Side-chain changes in a minibinder against Pseudomonas GspG

The target was a Pseudomonas protein annotated as containing the C-terminal domain of type II secretion system protein GspG.

Target sequence: MVKGLAACLGALRNALLALPRFFIATIPPRDLTVTRLGVTRSRIRAYWQAHGRLPPSLSDLPPTPGRDNATVDGWGRRILYRVTGDSIVTLSSLGADGAVGGTGQDEDISVHFDARD

Starting binder: DPLIGRSFPIIFLGRPFRMTVLEVSDDGNTVKVRLVNEDEEGDEESEDNISTVTVDADGNLTVDAKSDEAFDVLETFFAKILAAQ

Computed backbone of the complex, before any changes:
């Protein structure tokens, strides 16, 4: 994906400069969860590039230096890992209540992707 | 660089942190920051509070931090503000 986070000169500098001086960043558990799902997706894609197959479990992913390697969501529950076919992955968090479904902070969060992409 | 010395308050999982920019690379894709927990006493100037954050050509963040907490705060904060671009 080249959109938004692609290598633009000055990306971190410009993102910080865009913030107003009185801005307070608030990072709830859902935001941490979204970040961890994205990191885990990247780690799975790297695993595919190295091995030509998906990891058997998230614990089989080698640690990636300089990145959050946690495989738990922002509430401390295990990220759910589902494989469809050879290369299609769904990573999920059940949200604040730890149950399937729900609304608001209890709503499930998922990332669906092809590891070959 | 106008960012040098500027502080950014961050509320992470309900806890207050302050991030201060110490250095910005020439290409603007690496920053050196100090991150302190406002609720904890300690030596604010300790090297343990200093981290480096880099974004690569694919948009992937790399955080060089001394604690899991600093990794979580910095990676999530920068991912969030980059996504807002």

All structures and outcomes described here were predicted by computation, and none was measured.

The first candidate, Ala57Thr in a binder loop, was predicted to leave binding about the same. Alanine had formed a backbone hydrogen bond with target Ala7, whereas threonine only grazed target Gly4 and Ala7. That bond apparently mattered little, and the starting design was retained.

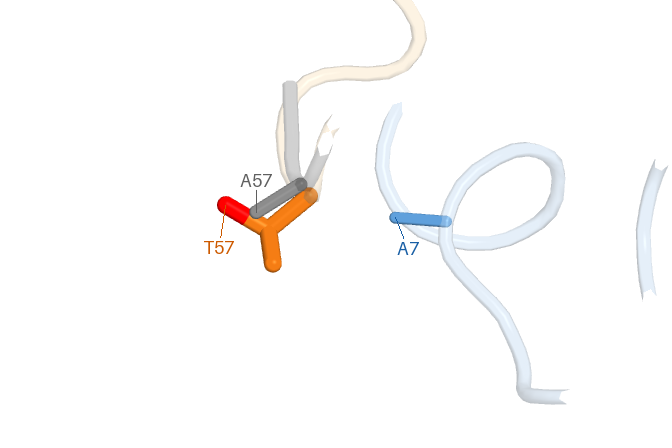
Ala57Thr beside target Ala7, with the old side chain in gray, the new one in orange and the target's residues in blue. Only one of the repeated predictions is pictured each time, with dashes for its possible hydrogen bonds; some don't hold up in repeat predictions, and the text doesn't count them.

Phe8Ala, in the binder's first strand, was predicted to impair binding severely and was discarded. The phenylalanine ring had rested on target Leu16 and Leu19, and with only a methyl group in its place, no reliable pose emerged. Some bulk was probably needed here, either to fill the interface or to support the strand.

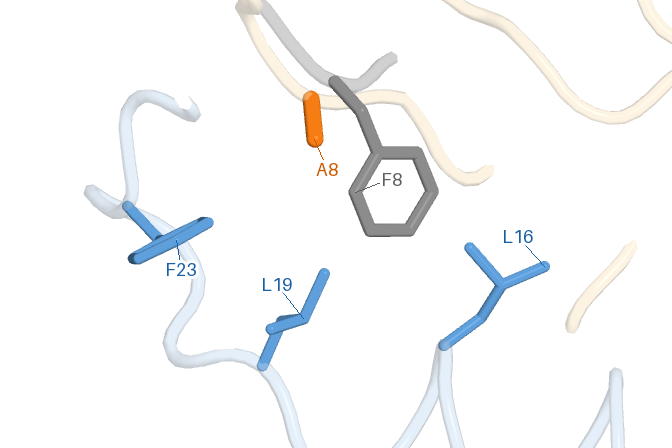
Phe8Ala, laid onto the earlier design's pose, with target Leu16, Leu19 and Phe23.

Ala79Ser, in the binder's helix, made no appreciable difference to predicted binding and was not kept. Alanine had just brushed target Thr35, and serine made no lasting contact, so its hydroxyl seemed to have no partner on the target.

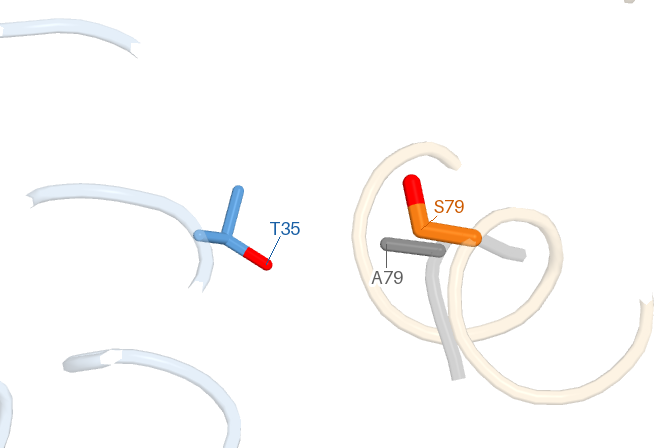
Ala79Ser near target Thr35.

With Asp27Gln, in a binder loop, predicted binding again held steady, and the change was set aside. Both residues formed the same backbone hydrogen bond with target Gly10, while binder Asp1 gained packing against target Arg13. A bond between main chains can survive a new side chain, which may explain why the charge was dispensable.

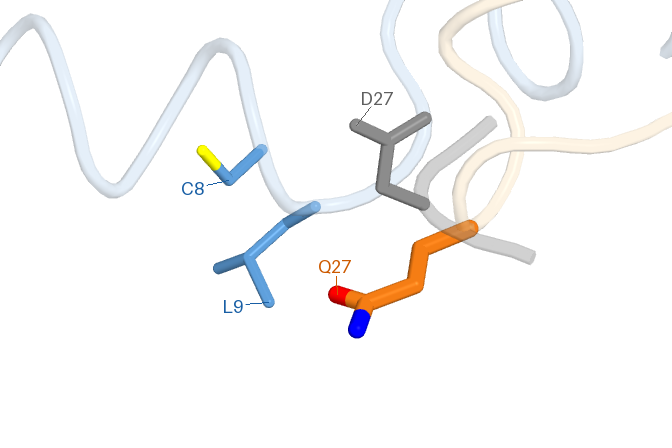
Asp27Gln with target Cys8 and Leu9.

Leu3Met, near the binder's amino terminus, was predicted to be neutral and was not adopted. Leucine had lain against target Arg13, Leu16 and Leu17; methionine kept only the leucines. Binder Ile11 also lost touch with target Ile24, and binder Thr76 with target Thr35. Either nonpolar side chain appeared adequate for the leucine patch.

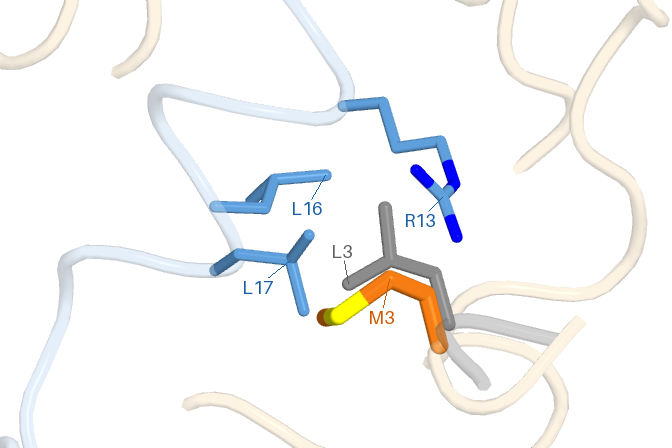
Leu3Met with target Arg13, Leu16 and Leu17.

Phe78Val, in the helix, left predicted binding much as it was, so the starting design stood. The ring had spanned target Leu12 and Leu16, but the shorter valine reached only Leu12. Binder Gly28 and Asn29 lost hydrogen bonds to the target backbone, while binder Arg6 gained one and binder Pro2 met target Leu17. These shifts may have offset each other.

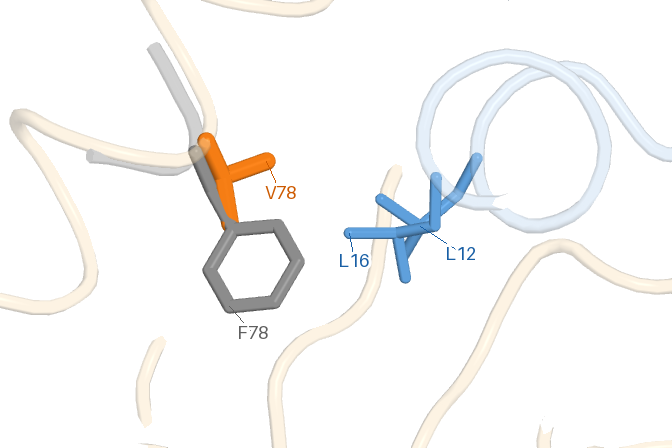
Phe78Val with target Leu12 and Leu16.

Phe71Met, also in the helix, was predicted to improve binding and gave the best design so far. Phenylalanine had packed against Gly66 and Arg67 in a target loop, and the flexible methionine reached target Asp68 as well. Elsewhere, the backbones of binder Ser25 and Asp26 gained hydrogen bonds to target Arg13, and binder Asn29 bonded to the backbone of target Ala7. The gain may have reflected a small resettling of the whole binder more than any preference for methionine.

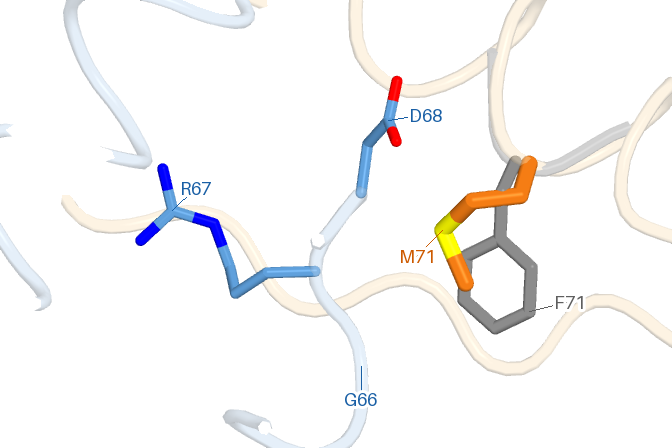
Phe71Met with target Gly66, Arg67 and Asp68.

On this Met71 design, Leu82Met near the end of the helix had little predicted effect and was dropped. Methionine covered target Ala11 and Leu12 just as leucine had, as might be expected of a similarly sized nonpolar residue. The newly gained bonds from binder Ser25, Asp26 and Asn29 disappeared without evident cost, which cast doubt on their importance.

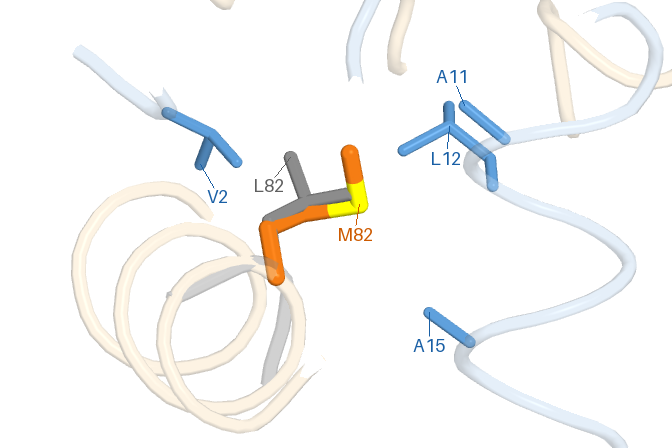
Leu82Met with target Val2, Ala11, Leu12 and Ala15.

The helix pair Glu75Gln/Phe78Asn was predicted neither to improve nor to impair binding and was not retained. Glutamate had packed on target Thr35 and Arg67, formed a salt bridge with Arg67 and bonded to the backbone of target Asp68, uncomfortably near that residue's negative charge. Glutamine kept only the hydrogen bond, shedding attraction and repulsion together. Asn78, like valine before it, touched target Leu12 but not Leu16, again suggesting that this ring was expendable.

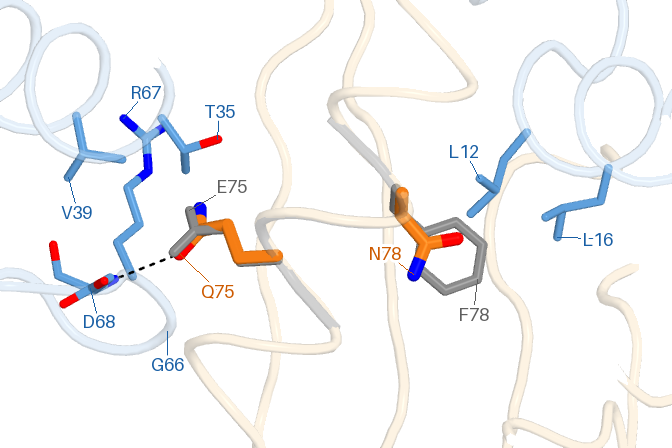
Glu75Gln/Phe78Asn with target Leu12, Leu16, Thr35, Val39, Gly66, Arg67 and Asp68.

Thr54Lys, in the binder's fourth strand, did not shift predicted binding and was passed over. Both residues only skimmed target Leu12, although neighboring binder Val53 lost its packing there. The added charge probably lay outside the working interface.

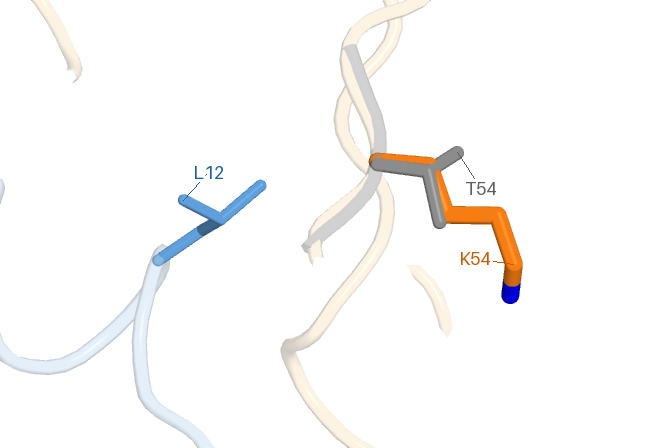
Thr54Lys near target Leu12.

For Phe8Tyr, predicted binding matched that of the best design so far, which stayed in place. Tyrosine preserved the ring's contact with target Leu16 and Leu19, and its hydroxyl allowed a hydrogen bond to the Leu16 backbone. However, binder Arg6 lost its bond to the backbone of target Leu19, so one polar contact may simply have replaced another.

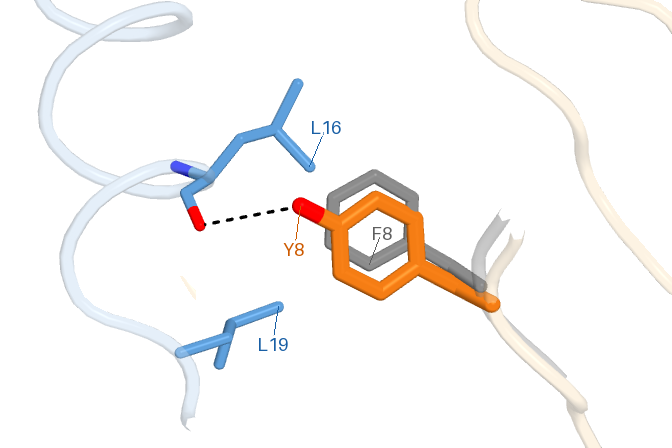
Phe8Tyr with target Leu16 and Leu19.

Ile11Arg/Leu13Gly, in the first strand and the loop after it, was predicted to impair binding greatly and was rejected. Ile11 had packed on target Ile24 and Thr26 while pairing through its backbone with target Ala25 and Ile27. Leu13 had extended that pairing at Ile27 and covered target Pro28 and Pro29. The candidate had no dependable pose. A charge in place of isoleucine and a flexible glycine in place of leucine could each have unsettled the paired strands, but their effects could not be separated.

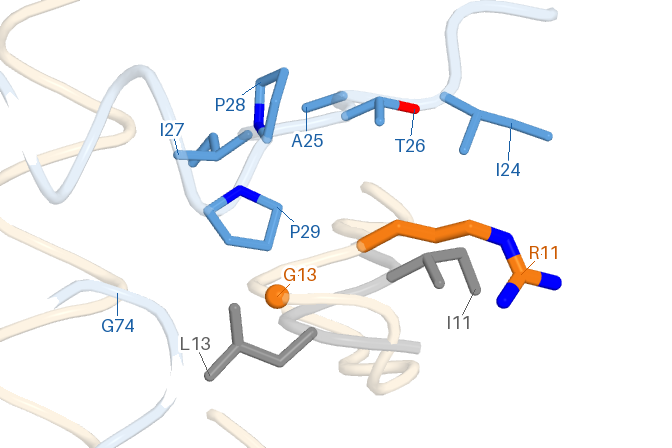
Ile11Arg/Leu13Gly with the target stretch from Ile24 to Pro29.

Glu75Phe was predicted to improve binding, and it joined Met71 in the best design so far. The ring gave up glutamate's salt bridge and hydrogen bond but packed against target Thr35, Val39, Arg67 and Asp68. Binder Leu13 and Thr76 also gained contact with target Leu32, though binder Leu61 lost its bond to target Arg67. Because glutamine had removed the charge without benefit, albeit in a pair, the likelier cause was the broad nonpolar face that reached Val39.

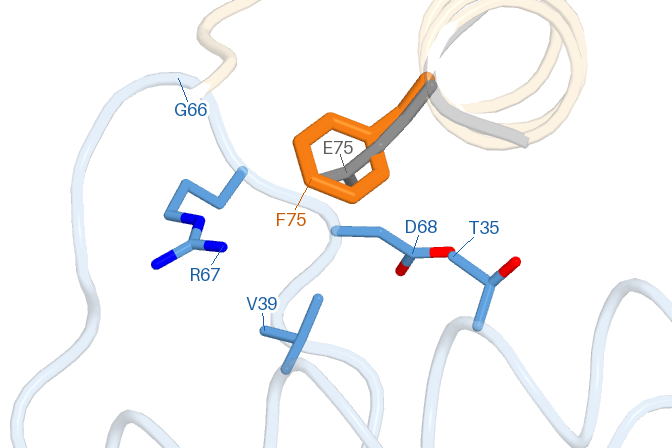
Glu75Phe with target Thr35, Val39, Gly66, Arg67 and Asp68.

Phe8Tyr/Phe75His brought a large predicted impairment of binding and was abandoned. Tyr8 again lay on target Leu16 and Leu19 and bonded to the Leu16 backbone. His75 held target Thr35 but lost Val39, Arg67 and Asp68, and binder Leu13 parted from target Leu32. Since Phe8Tyr alone had been harmless in an earlier design, suspicion fell on the smaller, more polar histidine, although it was not tested separately.

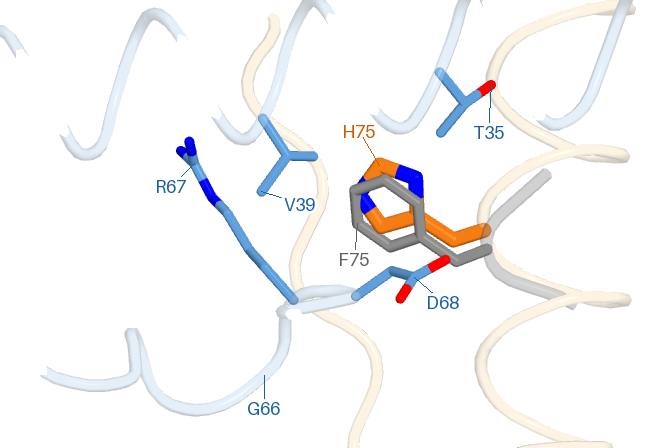
Phe75His with target Thr35, Val39, Gly66, Arg67 and Asp68.

Gly28Arg, in a binder loop, was predicted to bind about as well as the best design so far and was not taken up. Glycine had made backbone hydrogen bonds with target Leu12 and Arg13. Arginine bonded to target Gly10 instead and packed on Gly10 and Arg13, despite the latter's like charge. Binder Asp27 and Asn29 lost hydrogen bonds too, so this loop appeared able to rearrange at little cost.

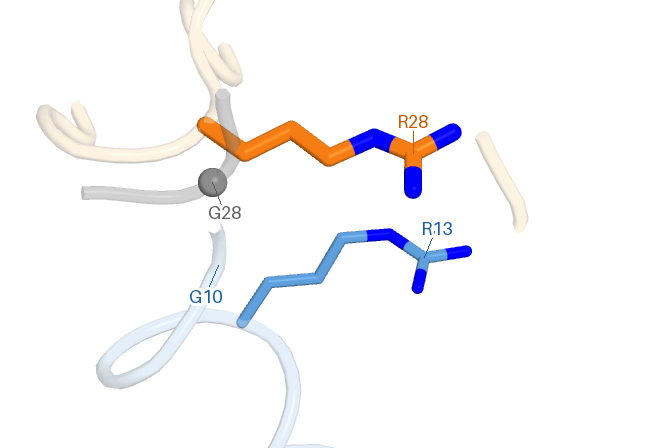
Gly28Arg with target Gly10 and Arg13.

Predicted binding was essentially unchanged by Phe8His/Ala57Gly, and neither change was kept. Histidine made only slight contact with target Leu16 and Leu19, where phenylalanine had packed, and binder Phe77 lost touch with Leu19. Glycine gave up alanine's faint contact with target Gly4 and Ala7. The contacts did not explain why histidine was tolerated at position 8 when alanine was not; a ring may have mattered more than close packing on the leucines.

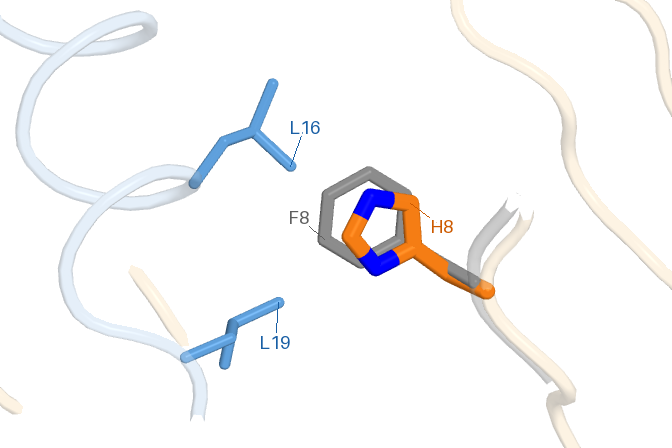
Phe8His with target Leu16 and Leu19.

Phe75Tyr was predicted to preserve binding without improving it, so phenylalanine remained. Tyrosine met the same target residues, Thr35, Val39, Arg67 and Asp68. The shared six-membered ring presumably did the work, with the hydroxyl accommodated but adding little.

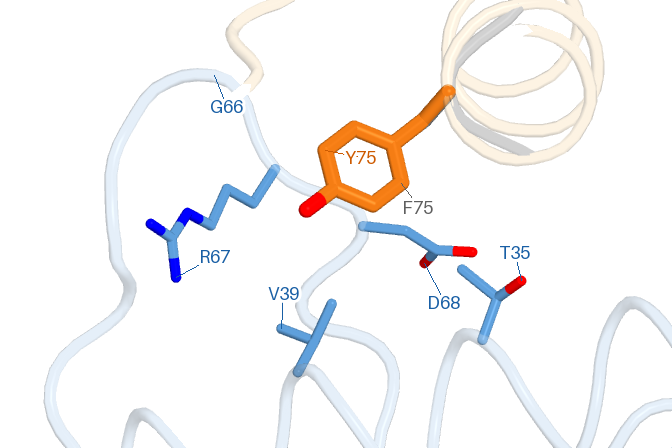
Phe75Tyr with target Thr35, Val39, Gly66, Arg67 and Asp68.

Phe8Tyr/Met71Phe was predicted to improve binding, and both changes were carried forward. This time Tyr8 packed on target Leu19 and Phe23, where phenylalanine had met Leu16 and Leu19. The restored Phe71 touched target Gly66, Arg67 and Asp68, the last of which methionine had lost when Phe75 arrived. Binder Ile11 and Phe77 gave up some packing. Neither change could be credited alone, but the return to phenylalanine suggested that the better residue at position 71 depended on the rest of the design.

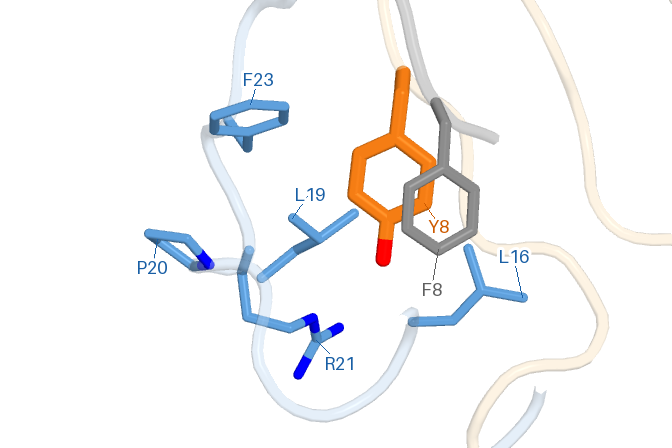
Phe8Tyr with target Leu16, Leu19, Pro20, Arg21 and Phe23.

That candidate was the best overall. It differed from the start only by Phe8Tyr/Glu75Phe, yet was predicted to bind far better, with a confidently modelled interface.

Final binder: DPLIGRSYPIIFLGRPFRMTVLEVSDDGNTVKVRLVNEDEEGDEESEDNISTVTVDADGNLTVDAKSDEAFDVLFTFFAKILAAQ

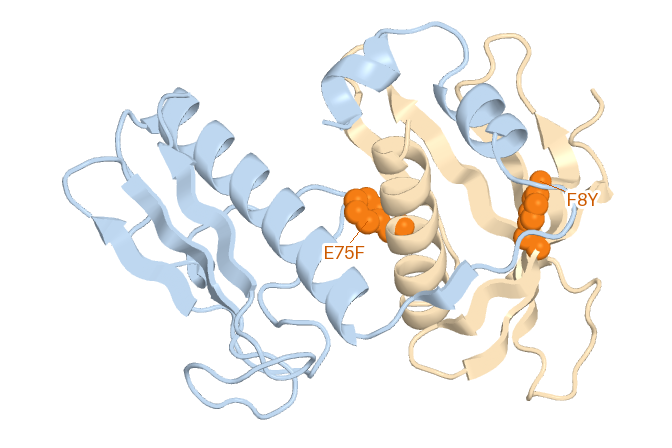
The final complex, with the target in pale blue, the binder in pale orange and the side chains that differ from the start as orange spheres.

The predictions favored a binder whose residues 9 to 13 ran alongside target Ile24 to Pro29, joining backbone hydrogen bonds to nonpolar packing. Isoleucine at binder position 11 and leucine at 13 were best preserved, and arginine with glycine there was a combination to avoid. Binder position 8, beside target Leu19, accepted phenylalanine, tyrosine or histidine, but not alanine.

On the binder's helix, the predictions favored phenylalanine or tyrosine at position 75, lying between target Thr35 and Val39 on one side and Arg67 and Asp68 on the other. That packing was preferred to a salt bridge, and histidine was probably a poor substitute. Position 71 suited methionine or phenylalanine against the same target loop, depending on context.

Nonpolar binder residues also covered target Leu12 and Leu16, with latitude at positions 3, 78 and 82. The modelled salt bridges from binder Asp1, Asp72 and Lys80 to target Arg13, Arg36 and Asp31 went untested, while changes at binder positions 27, 28, 54, 57 and 79 offered no predicted gain. Above all, the predictions favored intact strand pairing, with well-placed aromatic rings at binder positions 8 and 75.